Q: The target is ADP-ribosylation/crystallin J1 from Actinomycetes.

Target sequence: MTTLTLWRPTGPKELDLVRSSGWRRWPPRLPDQPIFYPVLNEDYAIMIARDWNVPASGTGYVTRFEVDAGFAARYPVRQAGGDSILELWVPAEELEEFNDHIVGLIEVVHEFR

Starting minibinder: MKYKKAIEKIREYFKDYPNFLADIVLSKKGTIYVPVRIDLGIMIFRVVGDKVYLTQNDGISDEYVDVVMSILQSQ

Predicted starting complex, target first:
Amino acid sequence: MTTLTLWRPTGPKELDLVRSSGWRRWPPRLPDQPIFYPVLNEDYAIMIARDWNVPASGTGYVTRFEVDAGFAARYPVRQAGGDSILELWVPAEELEEFNDHIVGLIEVVHEFR
Amino acid sequence: MKYKKAIEKIREYFKDYPNFLADIVLSKKGTIYVPVRIDLGIMIFRVVGDKVYLTQNDGISDEYVDVVMSILQSQ
Repeated sequence: MTTLTLWRPTGPKELDLVRSSGWRRWPPRLPDQPIFYPVLNEDYAIMIARDWNVPASGTGYVTRFEVDAGFAARYPVRQAGGDSILELWVPAEELEEFNDHIVGLIEVVHEFR
Repeated sequence: MKYKKAIEKIREYFKDYPNFLADIVLSKKGTIYVPVRIDLGIMIFRVVGDKVYLTQNDGISDEYVDVVMSILQSQ
């Protein structure tokens, strides 16, 4: 089985929900958050966690997880700028199906305060 | 289609911005979203029929929101 490695910068509230899932699932999106957008580069996730999540919520976390590559292929890689500014855009209504294709555990790999 | 021209106009407006991304996302249920990333900020529009709604804005100035809204609504 081939997997795609993804990262997601996040704050403490979302991380608490991930922890409560047994480190296996991202929580449902709020109505004002219609897109789940994990990123494909660890340094990009670090930048967001440090420069966005820390100012916004006091703590920034970088998580890492694997998803079935065949499934992930339905979501085009979106490139915003440089070679490492890459993300997927997953509509909120597809997040339950996306969660079903996560392989293994969602891991915290960096924490910033 | 209809919003493809709008995306082209949005991209032209922000063409010199170093970290910019805009595109159409069609969900499996048929909902049309237009996410627009500018640096670390992101705004997301939802399109229902002829109406355009700003569904999310994280860190994008009102000026840029107004530009994108105007382009989307002119379709």

A: All structures and binding outcomes discussed here are computed predictions, not measurements.

Q: The first candidate is R37A/G59E. On strand 3, binder R37 forms a salt bridge with target E87 and a hydrogen bond with target Y44. Loop residue G59 grazes target W52. What happens?

A: It is predicted to bind far worse, so the starting design remains the current lead. No reliable binding pose emerges. Losing arginine's reach may matter, but neither edit is tested alone.

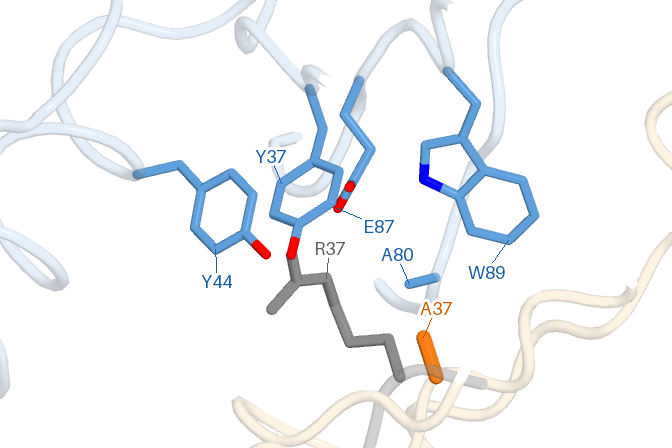
R37A, with the old side chain gray, the new one orange, and target residues including Y44 and E87 blue. Each close-up shows one of several predicted models, with close polar atoms joined by dashes; some don't hold up in repeat predictions, and the text doesn't count them.

Q: R37Y/T55H replaces the same arginine, plus a strand 5 threonine resting against target D32 and P34. How does it fare?

A: The predicted effect is strongly negative, and the binder's placement becomes uncertain. Either ring could be a poor fit.

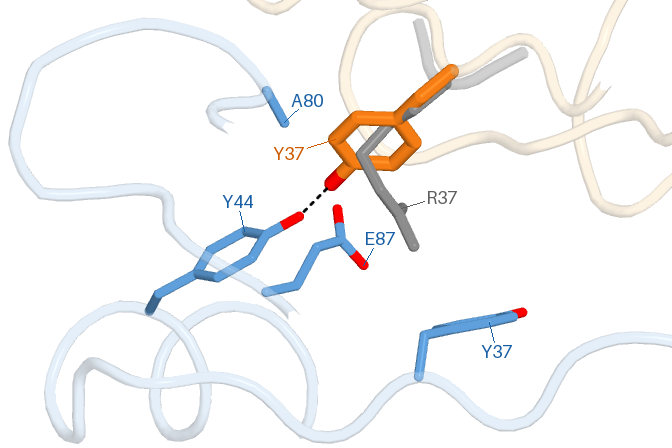
R37Y near target Y37, Y44, A80 and E87.

Q: What about Y33G/D58L? Binder Y33, on strand 3, covers target P34 and I35 and hydrogen-bonds to E93. Binder D58, on strand 5, touches target W52.

A: This pair is predicted to be very harmful, leaving no dependable pose. Glycine probably leaves the nonpolar patch uncovered and loosens the strand, though D58L may contribute.

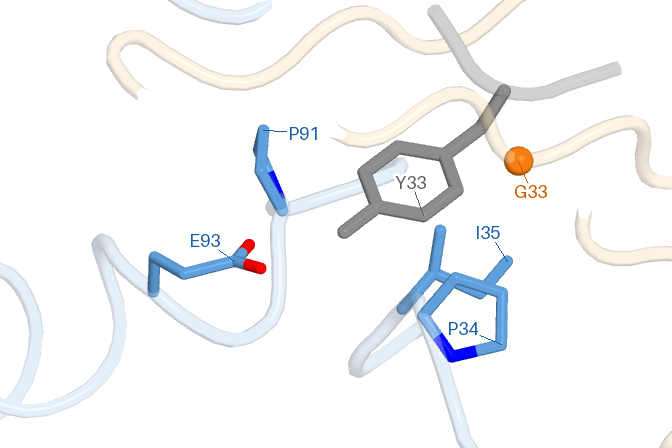
Y33G beside target P34, I35, P91 and E93.

Q: And Y33R/I44Y? Binder I44, on strand 4, shares target P34 and I35 with that tyrosine.

A: Binding is predicted to be much weaker. The new contacts cannot be trusted, but charge or extra bulk may suit this small nonpolar patch poorly.

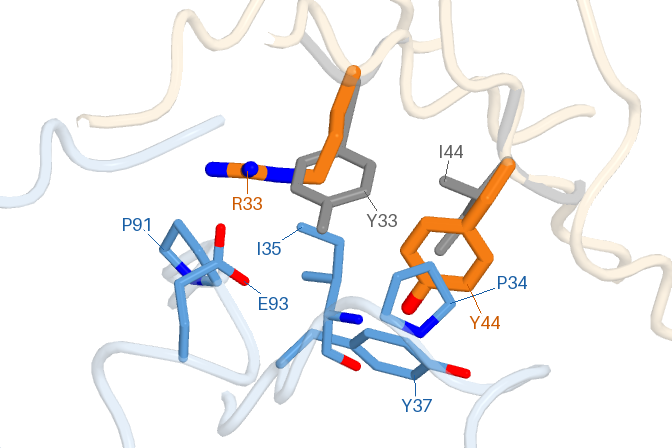
Y33R/I44Y laid onto the earlier design's pose, near target P34, I35, Y37 and E93.

Q: What does I44W do alone, at that same contact with target P34 and I35?

A: It is predicted to bind far worse, with no convincing pose. Tryptophan is probably too large for the space isoleucine fills.

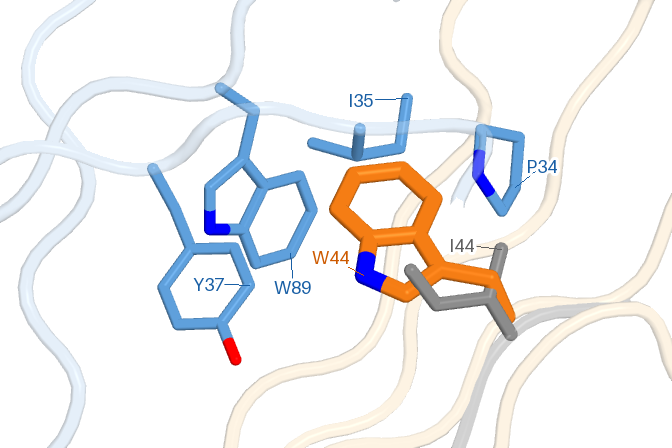
I44W with target P34, I35, Y37 and W89.

Q: Next is K28Y/R37M. Binder K28, in a loop, touches target E94, pairs with E97 and lies near the like-charged R74. Binder R37 again starts against target Y44 and E87.

A: The pair is predicted to be harmless, but is not kept. The tyrosine retains a backbone hydrogen bond to target E94, methionine only brushes target Y44 and E87, and both salt bridges disappear. Arginine's charge thus seems dispensable here, perhaps provided a long, flexible side chain remains.

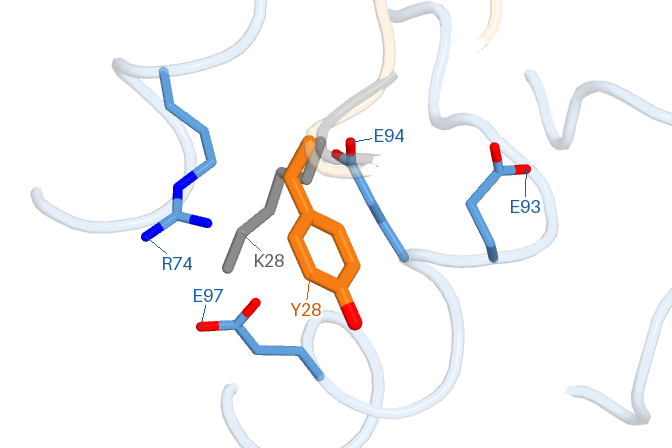
K28Y among target R74, E93, E94 and E97.

Q: Y33F/L40S removes the hydroxyl that bonds to target E93, and a loop leucine skimming target M47, I48, D51 and W52. Does that matter?

A: Predicted binding is about the same, and the current lead stays. Phenylalanine still covers target P34 and I35, while serine meets I48. Nonpolar coverage appears more important than the hydroxyl.

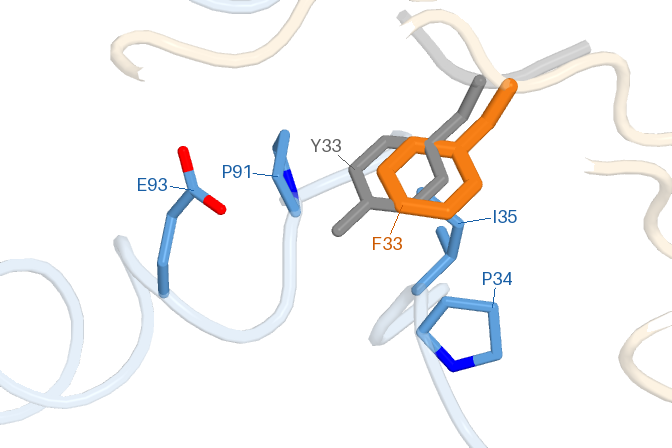
Y33F next to target P34, I35 and E93.

Q: How about D23Y, replacing a loop aspartate that forms a salt bridge with target R78?

A: It is predicted to bind much more weakly. Tyrosine lies against target R78 and W89, but that packing apparently cannot replace the charge pairing.

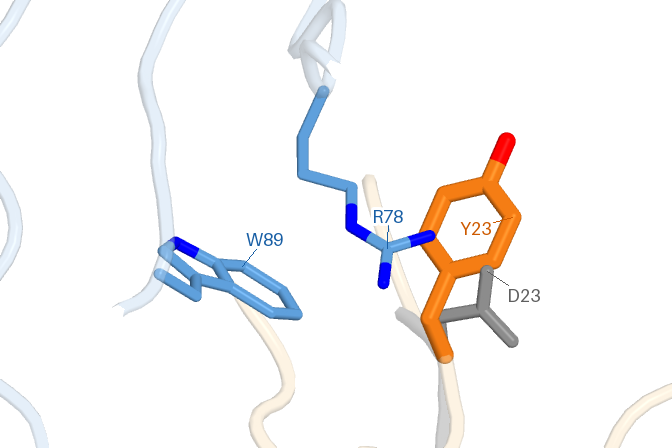
D23Y with target R78 and W89.

Q: F20L changes a strand 1 residue whose backbone hydrogen-bonds to that of target A80. What follows?

A: The edit is predicted to be helpful, and this candidate becomes the current lead. Leucine hardly touches target A80, but binder P18 gains a backbone hydrogen bond with target G81, binder N19 meets target I85, and binder L21 reaches target E87. The segment may settle better, although similar contacts also appear in candidates that bring no gain.

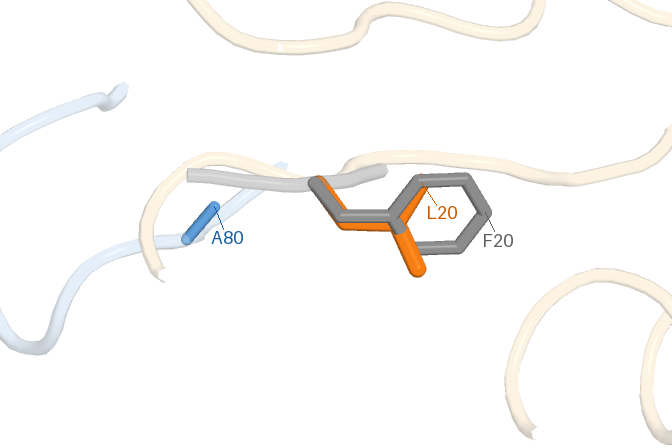
F20L beside target A80.

Q: What about I42V, trimming a strand 4 residue that leans on target Y37?

A: The predicted effect is negative. Valine scarcely reaches the ring, and although binder I44 now touches it, that seems insufficient compensation.

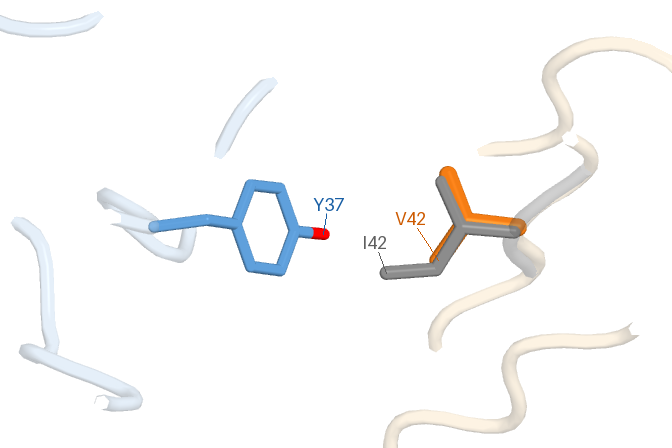
I42V beside target Y37.

Q: And N19F, at the loop position now touching target I85?

A: It is predicted to bind worse. Phenylalanine contacts target M47 as well as I85, but the backbone bond from binder P18 to target G81 gives way to one from binder L20 to target A80. The ring may undo the earlier rearrangement.

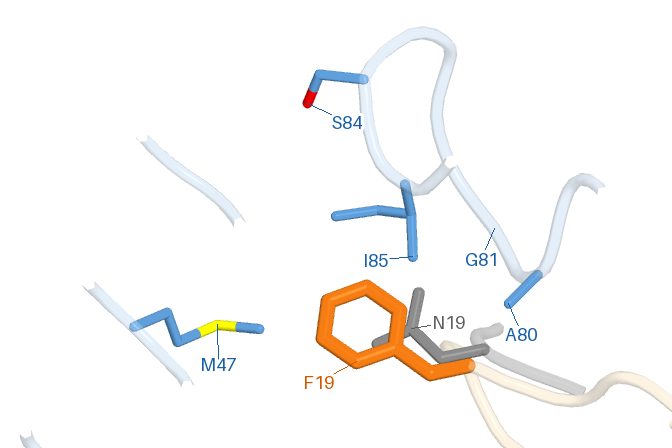
N19F near target M47, A80, G81 and I85.

Q: In T31R/T55K, the first threonine, on strand 3, grazes target E93, and the second rests on target P34. What is the result?

A: This candidate is predicted to bind more tightly, so both edits join the current lead. Binder R31 forms a salt bridge with target E93, while binder K55 keeps the contact with target P34. Positive charge plausibly suits this acidic region, but the edits' contributions cannot be separated.

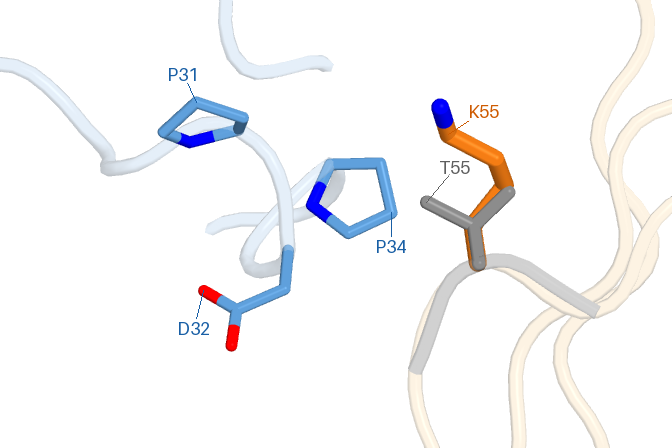
T55K with target P31, D32 and P34.

Q: I24L/Y33L alters a loop residue just reaching target R78, and the ring over target P34 and I35. How does it compare?

A: The predicted effect is neutral, and neither edit is kept. Both leucines preserve those contacts, suggesting the patch does not require an aromatic partner.

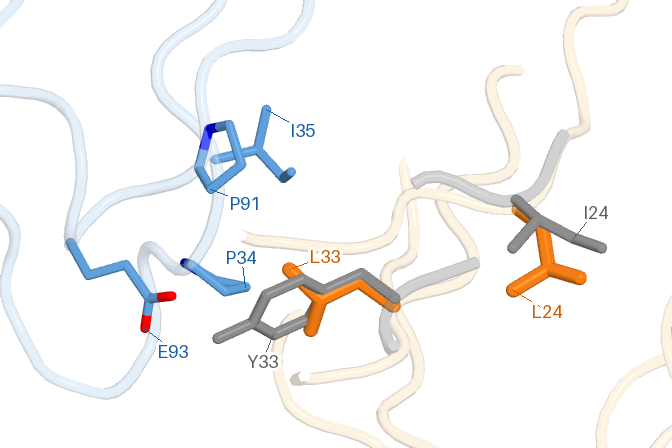
I24L/Y33L, shown with target P34, I35, P91 and E93.

Q: What of K28N/D58Q? The lysine still sits by target R74, E94 and E97, and the aspartate against target W52.

A: The predicted effect is positive, and both edits enter the current lead. Asparagine keeps the backbone bond to target E94, giving up both the E97 salt bridge and the like-charge contact with R74. Glutamine stays on target W52. Relieved repulsion or a neutral neighbour for tryptophan could help, though neither edit is isolated.

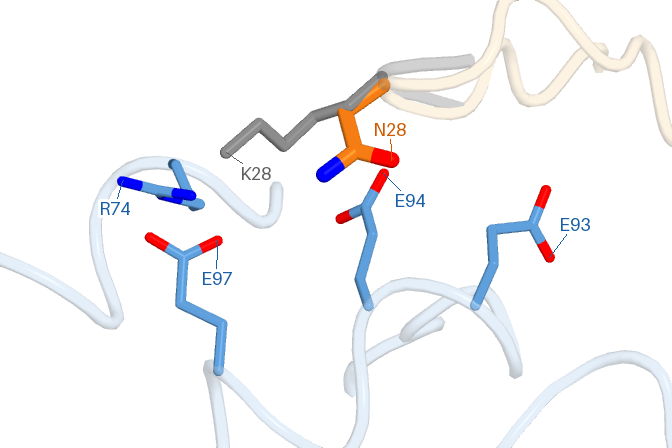
K28N among target R74, E93, E94 and E97.

Q: How does I42V fare in this background, where isoleucine still meets target Y37?

A: Again it is predicted to be harmful. Valine makes only glancing contact, and hydrogen bonds from binder Q56 to target Y37 and binder R37 to target Y44 vanish. Isoleucine's extra carbon seems to support the local packing.

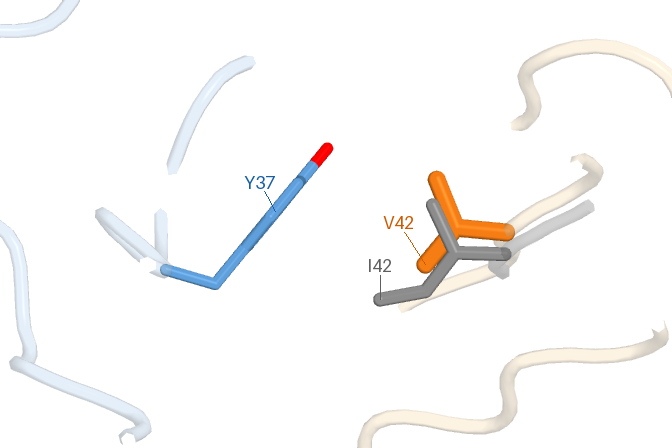
I42V with target Y37.

Q: L21A shortens a strand 1 residue touching target R78, Q79, A80, E87 and W89. What happens?

A: It is predicted to be harmless, though the current lead stands. Alanine retains target A80 and W89, while other contacts go, including the backbone bond to target G81. The contacts do not explain this tolerance.

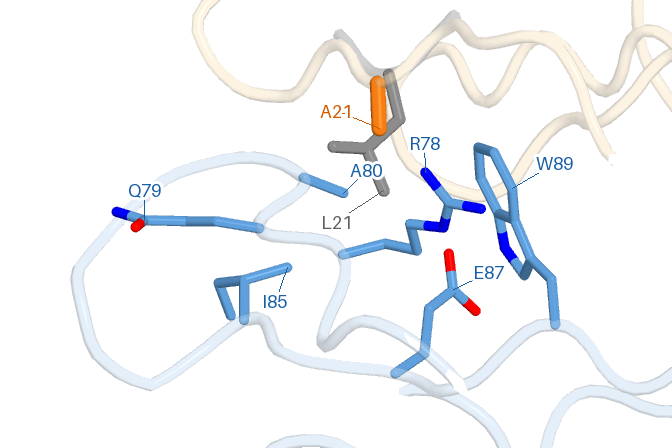
L21A near target R78, Q79, A80, E87 and W89.

Q: And V25S/S27R on strand 2? The valine lies against target W89 and P91, and the serine touches target P91 and hydrogen-bonds to E93.

A: This candidate is predicted to bind far worse, and its pose is unresolved. Lost nonpolar packing, crowding by arginine, or both could be responsible.

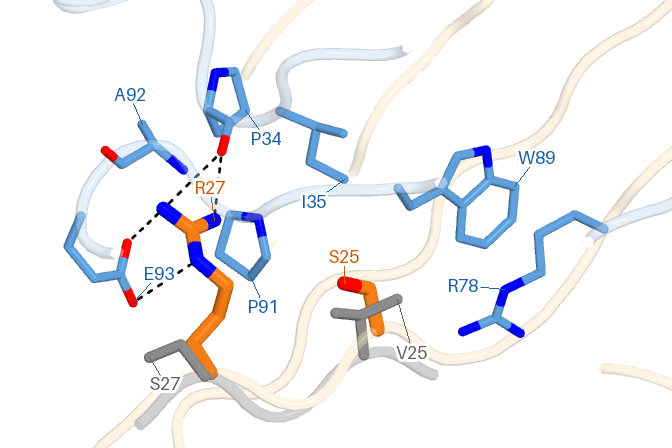
V25S/S27R near target W89, P91 and E93.

Q: What about D62E, on helix 2, where the binder has no consistent target contact?

A: Predicted binding is essentially unchanged, and the edit is not kept. Glutamate likewise finds no steady partner, which probably explains why.

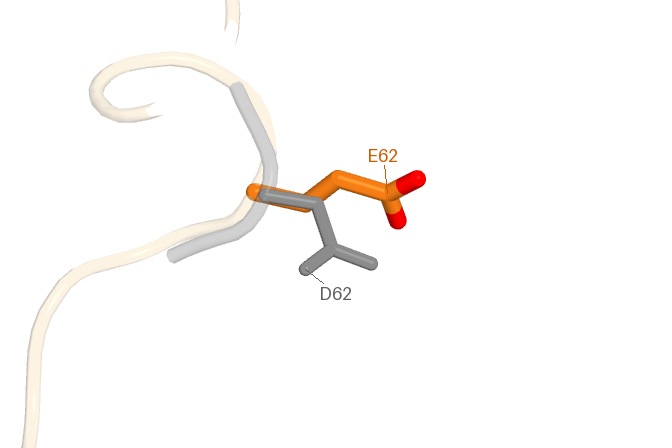
D62E, with no target residue near enough to draw.

Q: Which design comes out best overall?

A: The one carrying F20L/K28N/T31R/T55K/D58Q. It is predicted to bind far better than the start, with a confidently modelled interface.

Final sequence: MKYKKAIEKIREYFKDYPNLLADIVLSNKGRIYVPVRIDLGIMIFRVVGDKVYLKQNQGISDEYVDVVMSILQSQ

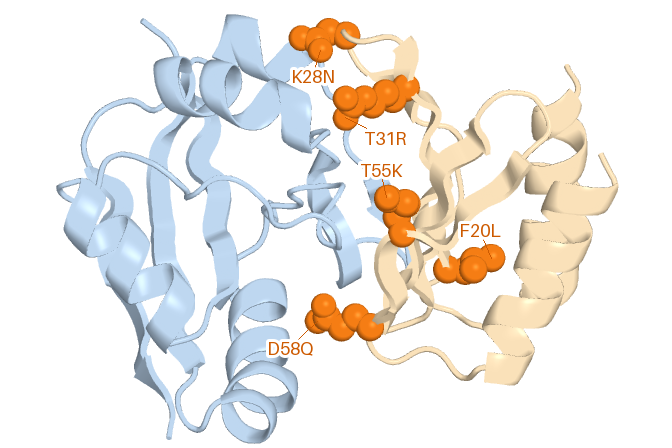
The final complex, with the target pale blue, the binder pale orange, and side chains changed from the start as orange spheres.

Q: What does this target want from a binder?

A: The predictions favor closely fitting nonpolar side chains on the binder's strands: isoleucine at 42 against target Y37, and isoleucine at 44 with tyrosine, phenylalanine or leucine at 33 over target P34 and I35. They also favor aspartate at 23 for target R78, leucine at 20 and asparagine at 19.

On evidence from paired edits, they favor valine at 25 by target W89, serine at 27 and arginine at 31 by target E93, lysine at 55, and neutral amides at 28 and 58. A long, flexible side chain appears to suit binder position 37.

They disfavor aromatic replacements at binder positions 19, 23 and 44, shortening 42, and probably glycine or arginine at 33.